# Editing a helical minibinder against prefoldin subunit beta

Target, prefoldin subunit beta from Euryarchaeota: MPENIQQELMQFQQLQSQYQIIVSQLQSLKLEINETEAALAELSKTENPVVYKSIGSILVKSEKADMLDDLNKKKESISIRITTIEKQEDRVKKKLEEMQKNLQKALGGQPASS

Starting binder, 82 residues: SSELEEVKRILQRMLQRNQRSLRQYEERYREVQRRGGEGSEAELEALEEIIEALKEFIQDTEEILETVEEEMEEEEEEEEEE

In silico complex, binder last:
Amino acid sequence: MPENIQQELMQFQQLQSQYQIIVSQLQSLKLEINETEAALAELSKTENPVVYKSIGSILVKSEKADMLDDLNKKKESISIRITTIEKQEDRVKKKLEEMQKNLQKALGGQPASS
Amino acid sequence: SSELEEVKRILQRMLQRNQRSLRQYEERYREVQRRGGEGSEAELEALEEIIEALKEFIQDTEEILETVEEEMEEEEEEEEEE
Repeated sequence: MPENIQQELMQFQQLQSQYQIIVSQLQSLKLEINETEAALAELSKTENPVVYKSIGSILVKSEKADMLDDLNKKKESISIRITTIEKQEDRVKKKLEEMQKNLQKALGGQPASS
Repeated sequence: SSELEEVKRILQRMLQRNQRSLRQYEERYREVQRRGGEGSEAELEALEEIIEALKEFIQDTEEILETVEEEMEEEEEEEEEE
């Protein structure tokens, strides 16, 4: 009877941890796409066909056109991953809501078995 | 009941963990806010999403904990009635 409650609580905690990981991943991707968009905006302002790409601690000479292509491909890739992870976030969030409701009901929200 | 006491203990640990995480993200939020500059607005928005999720977890955990505490009080009253 109440023994199922401890197992469900452990699952609830595990799912909360999973959700935190998912949201943190989404935050990182949203920051990365924002940085990519900012780089695209700055690159569009320059008229110089030669730019410098930062790789680790060094700067590498690069063509503006190649950099634009690379950044747009990066933006598209990140956008697809954001969409995928947003779907996962939604599914886990709904399960958390369901589990919280079920735990409340099991622990004392129903008048039931007397 | 020893089962309700263990459930309460688990909930308290969950709450402490979520509260610690919330404090860490709120401090990071304040750091970004102080720094300002380019990209800070987007970073703050991203942090707000995590902070909101943690606040919801804390509220959910507190509601369950309240239910457990009420049930523990009711068990004590029923035992006294025999």

The site lay along the target's helices, where hydrophobic residues such as L9, F12, L103 and L107 were interspersed with glutamines. Binder helix 1 followed the target from Q6 to Q20, while helix 2 met the stretches from F12 to L31 and from E89 to L107.

All structures and effects described here were predicted by computation and have not been verified by experiment. Each design was made from, and compared with, the best one so far, called the reference. Edited positions always belong to the binder.

## 1. Position 56

E to D at position 56 was predicted to be neutral. The glutamate, on helix 2, had formed a salt bridge with target K93, whereas the shorter aspartate made no lasting contact. Binder E49 also ceased to lie near the like-charged target E89, which may have offset the loss. The starting binder remained the reference.

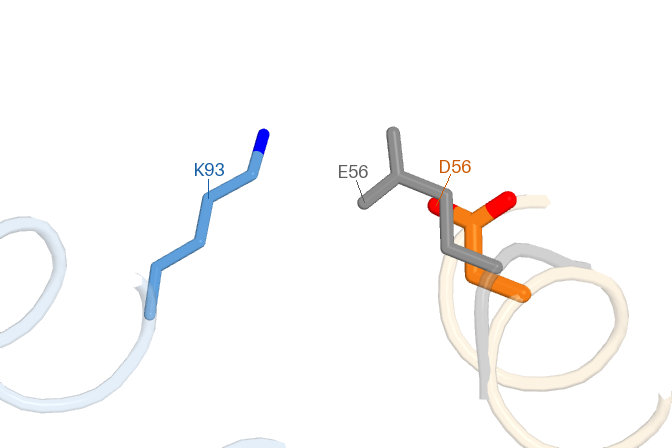
E to D at position 56, with the old side chain gray, the new one orange and target K93 blue. In every panel, a dashed line is a polar contact in that particular model; the discussion ignores those that don't recur across predictions.

## 2. Position 64

With I to L at position 64, the design was predicted to bind more tightly. Both side chains reached from helix 2 to target F12, L103 and Q104, but leucine met L107 in place of Q100. Binder D60 also gained a backbone hydrogen bond with target Q100. Leucine branches farther from the backbone and generally suits helices, so it may have fitted this largely hydrophobic patch more easily. This design became the reference.

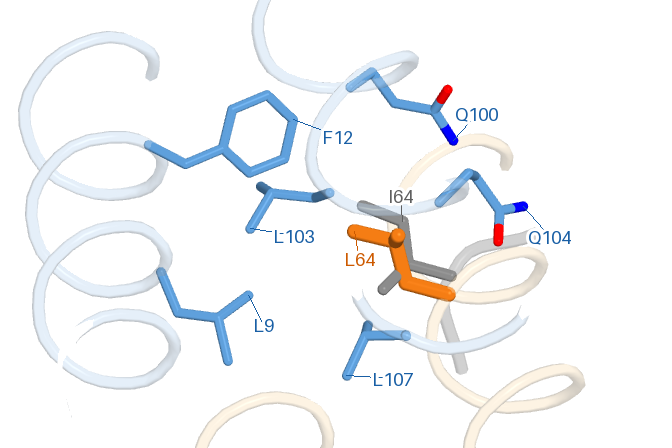
I to L at position 64, among target F12, Q100, L103, Q104 and L107.

## 3. Positions 10 and 21

I to M at position 10 and S to K at position 21 together gave a predicted gain. On helix 1, methionine lay against target Q6 and L9, as isoleucine had. Serine had only grazed target Q20, but the longer lysine hydrogen-bonded to it, and binder A46 picked up target L31. The new bond was a plausible contributor, though neither edit was tested alone. Both were carried forward.

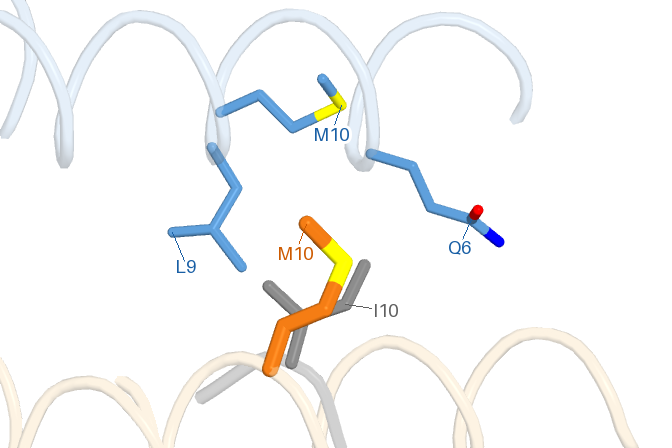
I to M at position 10, beside target Q6, L9 and M10.

## 4. Positions 46 and 71

A to I at position 46, paired with E to H at position 71, was predicted to weaken binding. On helix 2, isoleucine met the same target Q27 and L31 as alanine, while histidine, like glutamate, only skimmed the target around L107 and G108. Added bulk at 46 may have been awkward, but the contacts gave no clear cause and did not separate the edits. Neither was kept.

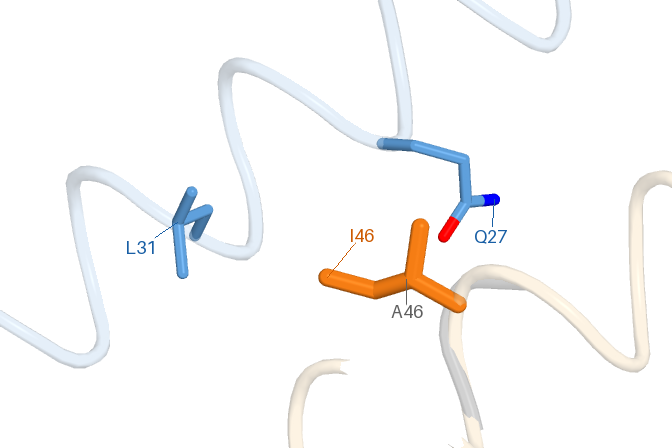
A to I at position 46, beside target Q27 and L31.

## 5. Position 59

Q to R at position 59 left predicted binding about the same. Neither side chain engaged the target steadily from this helix 2 position, so the new charge presumably had no partner. Binder L64 lost touch with target L107 at no evident cost. The reference stood.

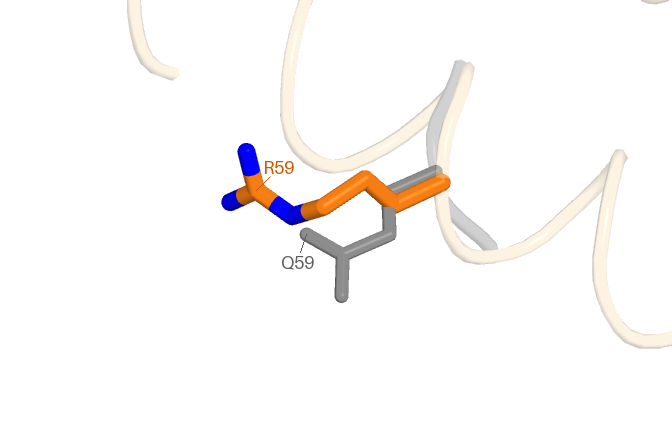
Q to R at position 59, with no target residue near enough to draw.

## 6. Position 11

L to Y at position 11 brought a large predicted loss. The leucine, on helix 1, had rested against target L9. With tyrosine, the binder could not be placed reliably, so its new contacts were unknown. A bulky ring with a polar tip may not have fitted the space that leucine filled. The edit was dropped.

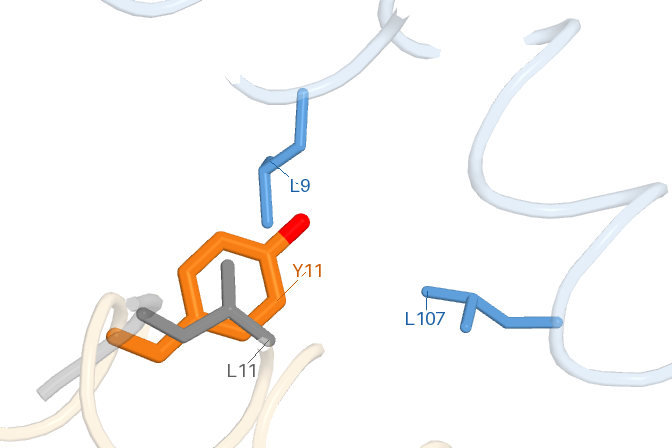
L to Y at position 11, laid onto the reference's pose beside target L9 and L107.

## 7. Positions 18 and 64

Combining N to D at position 18 with L to V at position 64 was predicted to be strongly deleterious. In the reference, the asparagine on helix 1 hydrogen-bonded to target Q16 and Q20, and the leucine sat among target F12, L103, Q104 and L107. The edited binder had no dependable modelled placement. Aspartate adds a charge and lacks the amide's hydrogen-bond donor, while valine has less reach than leucine, so either or both could have been responsible. Both were discarded.

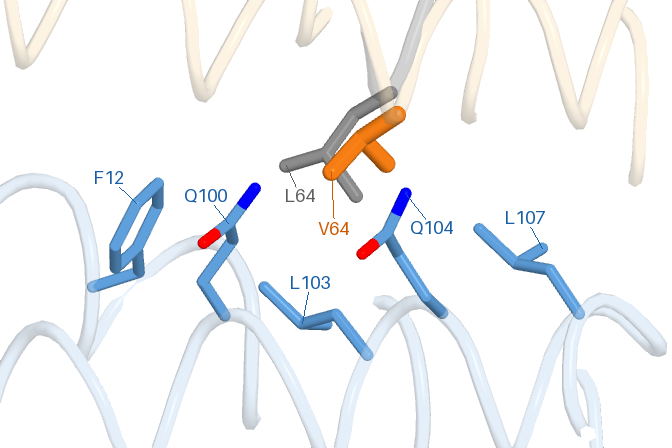
L to V at position 64, with target F12, Q100, L103, Q104 and L107.

## 8. Position 3

E to R at position 3 produced no clear predicted change. Near the start of helix 1, glutamate had scarcely reached target Q6. Arginine lay against target M1 and E3 and hydrogen-bonded to the backbone of target P2 and E3. Chain ends are often mobile, which may be why these contacts counted for little. The edit was not retained.

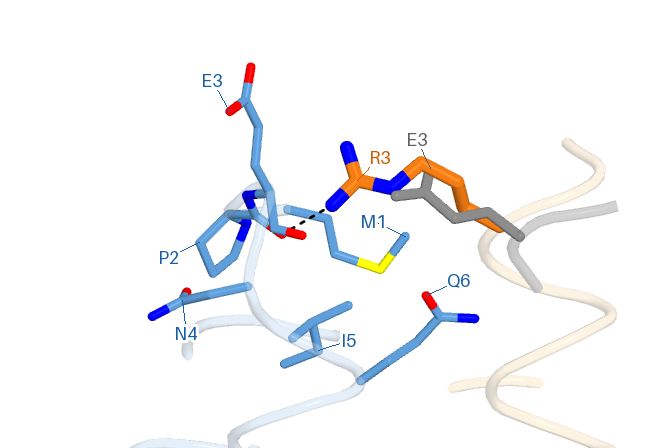
E to R at position 3, with target M1 through Q6.

## 9. Position 7

For V to I at position 7, the prediction was neutral. Valine, on helix 1, had loosely bordered target I5, Q6, L9 and L107. The larger isoleucine made firmer contact with I5 and L107, but binder E6 came away from target Q6, possibly an even trade. The reference was unchanged.

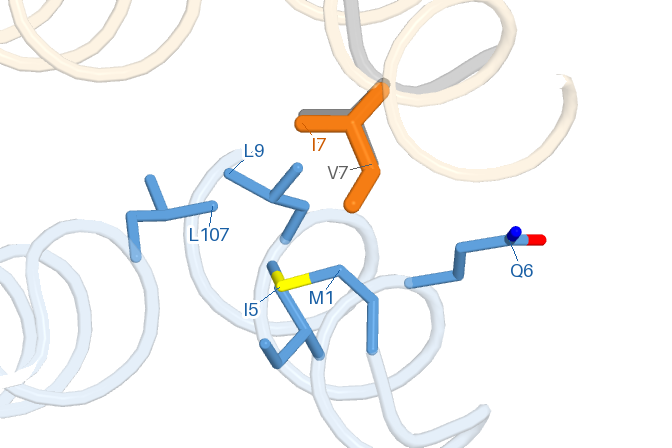
V to I at position 7, near target I5, Q6, L9 and L107.

## 10. Position 54

With L to A at position 54, the design was predicted to bind about as tightly as the reference. Shortening this helix 2 side chain removed most of its contact with target Q20, and binder L64 parted from target L107. A leucine against a polar glutamine had apparently contributed little, though it stayed in the reference.

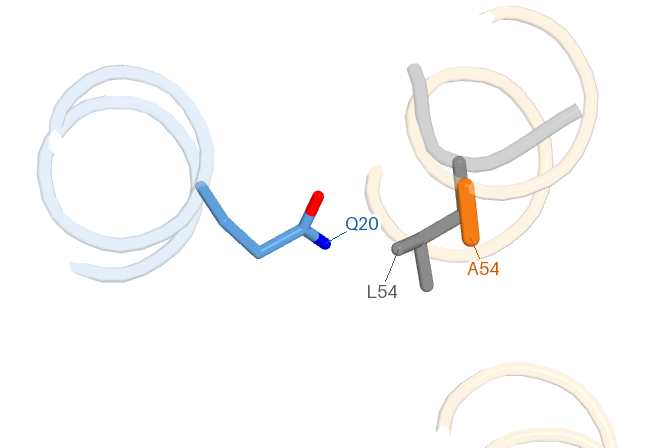
L to A at position 54, next to target Q20.

## 11. Position 57

F to Q at position 57 was predicted to be beneficial. The ring, on helix 2, had lain among target Q16, Y19, Q20 and L96. Glutamine gave up Y19 and L96 but stayed against Q16, hydrogen-bonding to its backbone and to Q20. Binder T61 also gained a hydrogen bond to target Q16, and binder A53 shifted from target Y19 to V23. An amide probably suited this glutamine-rich surface because it could satisfy polar groups that a ring merely covered. The design became the reference.

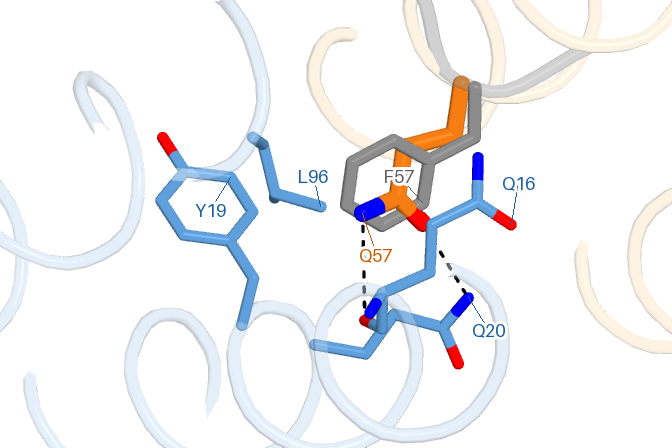
F to Q at position 57, among target Q16, Y19, Q20 and L96.

## 12. Position 3

E to R at position 3, now made alongside binder Q57, was predicted to be neutral. As in design 8, a glancing contact with target Q6 gave way to packing against target M1 and E3 and hydrogen bonds to the backbone of target P2 and E3. Engaging the target's terminus again seemed to add little, and the edit was left out.

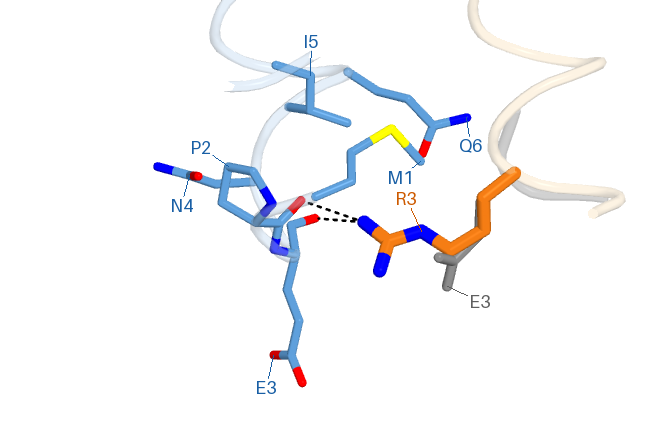
E to R at position 3, beside target M1, P2, E3 and Q6.

## 13. Positions 10 and 54

M to W at position 10 with L to H at position 54 gave neither a predicted gain nor a loss. Tryptophan kept target L9, exchanged target Q6 for target M10 and hydrogen-bonded to target Q13. Histidine leaned on target Q20 as leucine had. Binder E6 switched from packing to hydrogen bonding with target Q6, and binder M14 lost target L9. These changes may have balanced out, and neither edit was adopted.

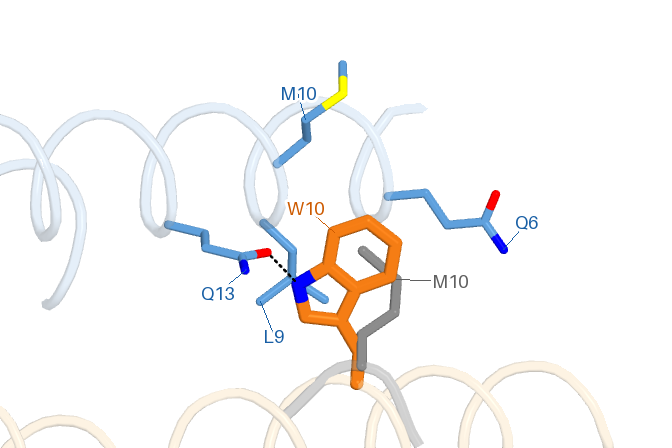
M to W at position 10, with target Q6, L9, M10 and Q13.

## 14. Position 49

After E to Y at position 49, predicted binding held level. Glutamate, on helix 2, had touched target Q27. Tyrosine also reached target V23 and E89, hydrogen-bonding to the latter. However, binder M10, I50 and A53 lost contact with target Q6, S24 and V23 respectively, so the ring may have redistributed packing without improving it. Glutamate was retained.

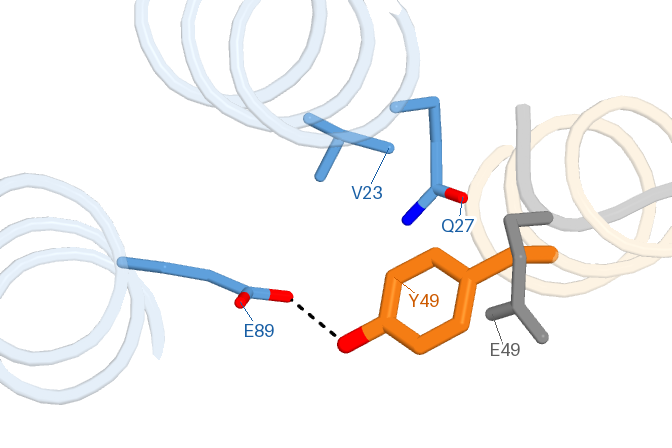
E to Y at position 49, near target V23, Q27 and E89.

## 15. Position 7

V to L at position 7 made no appreciable predicted difference. Leucine settled against target I5 and Q6, which valine had only brushed. Together with design 9, this suggested that closer hydrophobic packing here offered little. The reference kept its valine.

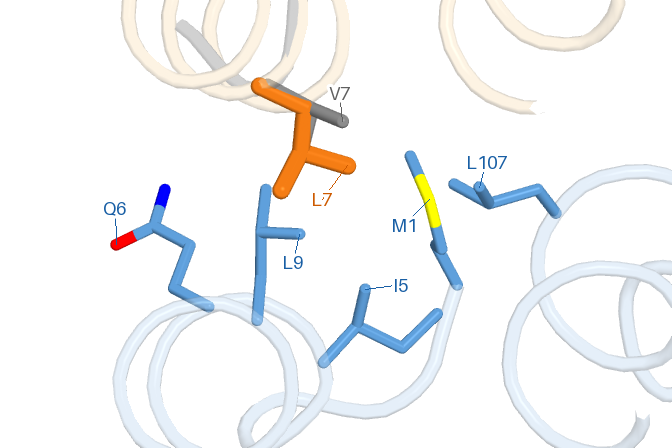
V to L at position 7, beside target I5, Q6, L9 and L107.

## 16. Position 18

N to T at position 18 was predicted to be neutral. The hydrogen bonds to target Q16 and Q20 disappeared, leaving only a faint contact with Q20, so they seemed dispensable in this reference. That did not settle design 7, which had put a charge here and lacked binder Q57. The edit was not carried forward.

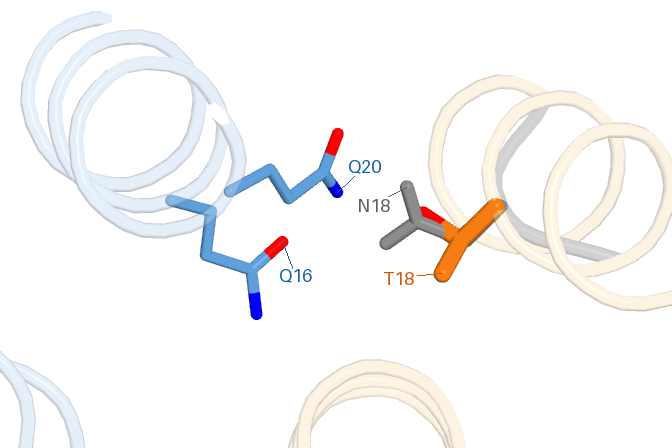
N to T at position 18, with target Q16 and Q20.

## 17. Position 3

E to A at position 3 had no clear predicted effect. Glutamate had been marginally in touch with target Q6, and alanine was similarly peripheral to target M1 and Q6. Acidic, basic and small side chains thus fared alike here, and the reference stood.

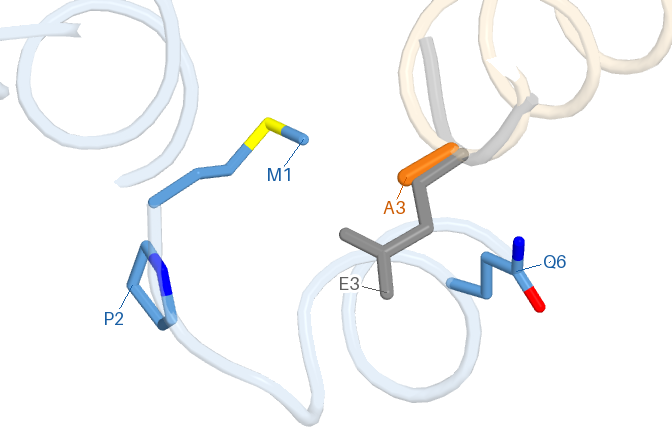
E to A at position 3, near target M1, P2 and Q6.

## The final design and what the predictions favored

Design 11 was the best overall: SSELEEVKRMLQRMLQRNQRKLRQYEERYREVQRRGGEGSEAELEALEEIIEALKEQIQDTEELLETVEEEMEEEEEEEEEE

It carried I to M at position 10, S to K at position 21, F to Q at position 57 and I to L at position 64. It was predicted to bind much more tightly than the starting binder, with a confidently modelled interface.

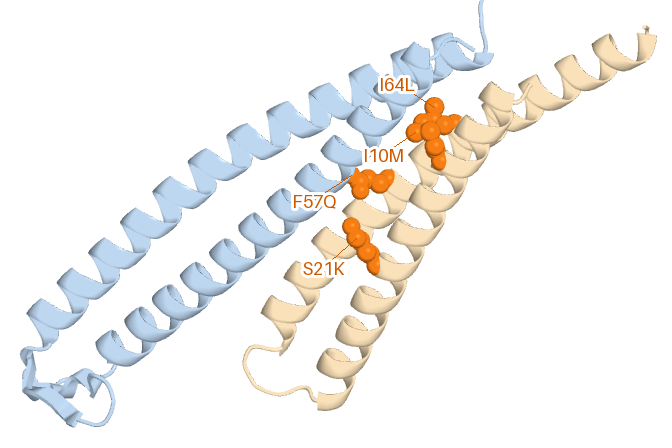
The final complex, with the target pale blue, the binder pale orange and side chains changed from the start as orange spheres.

The predictions favored aliphatic side chains against the target's hydrophobic patch. Binder M10, L11 and M14 gathered around target L9, while binder L64 and V68 covered target F12, L103 and L107 between them. At position 64, leucine was preferred to isoleucine. Around target Q16 and Q20, they favored hydrogen-bonding partners, most clearly binder Q57, accompanied by T61 and K21, although K21 was tested only together with M10.

Binder positions 3, 7, 49, 54, 56 and 59 tolerated the edits tried, and extra contacts alone did not ensure a predicted gain. The predictions argued against tyrosine at 11, against aspartate at 18 combined with valine at 64 and, less strongly, against isoleucine at 46 combined with histidine at 71.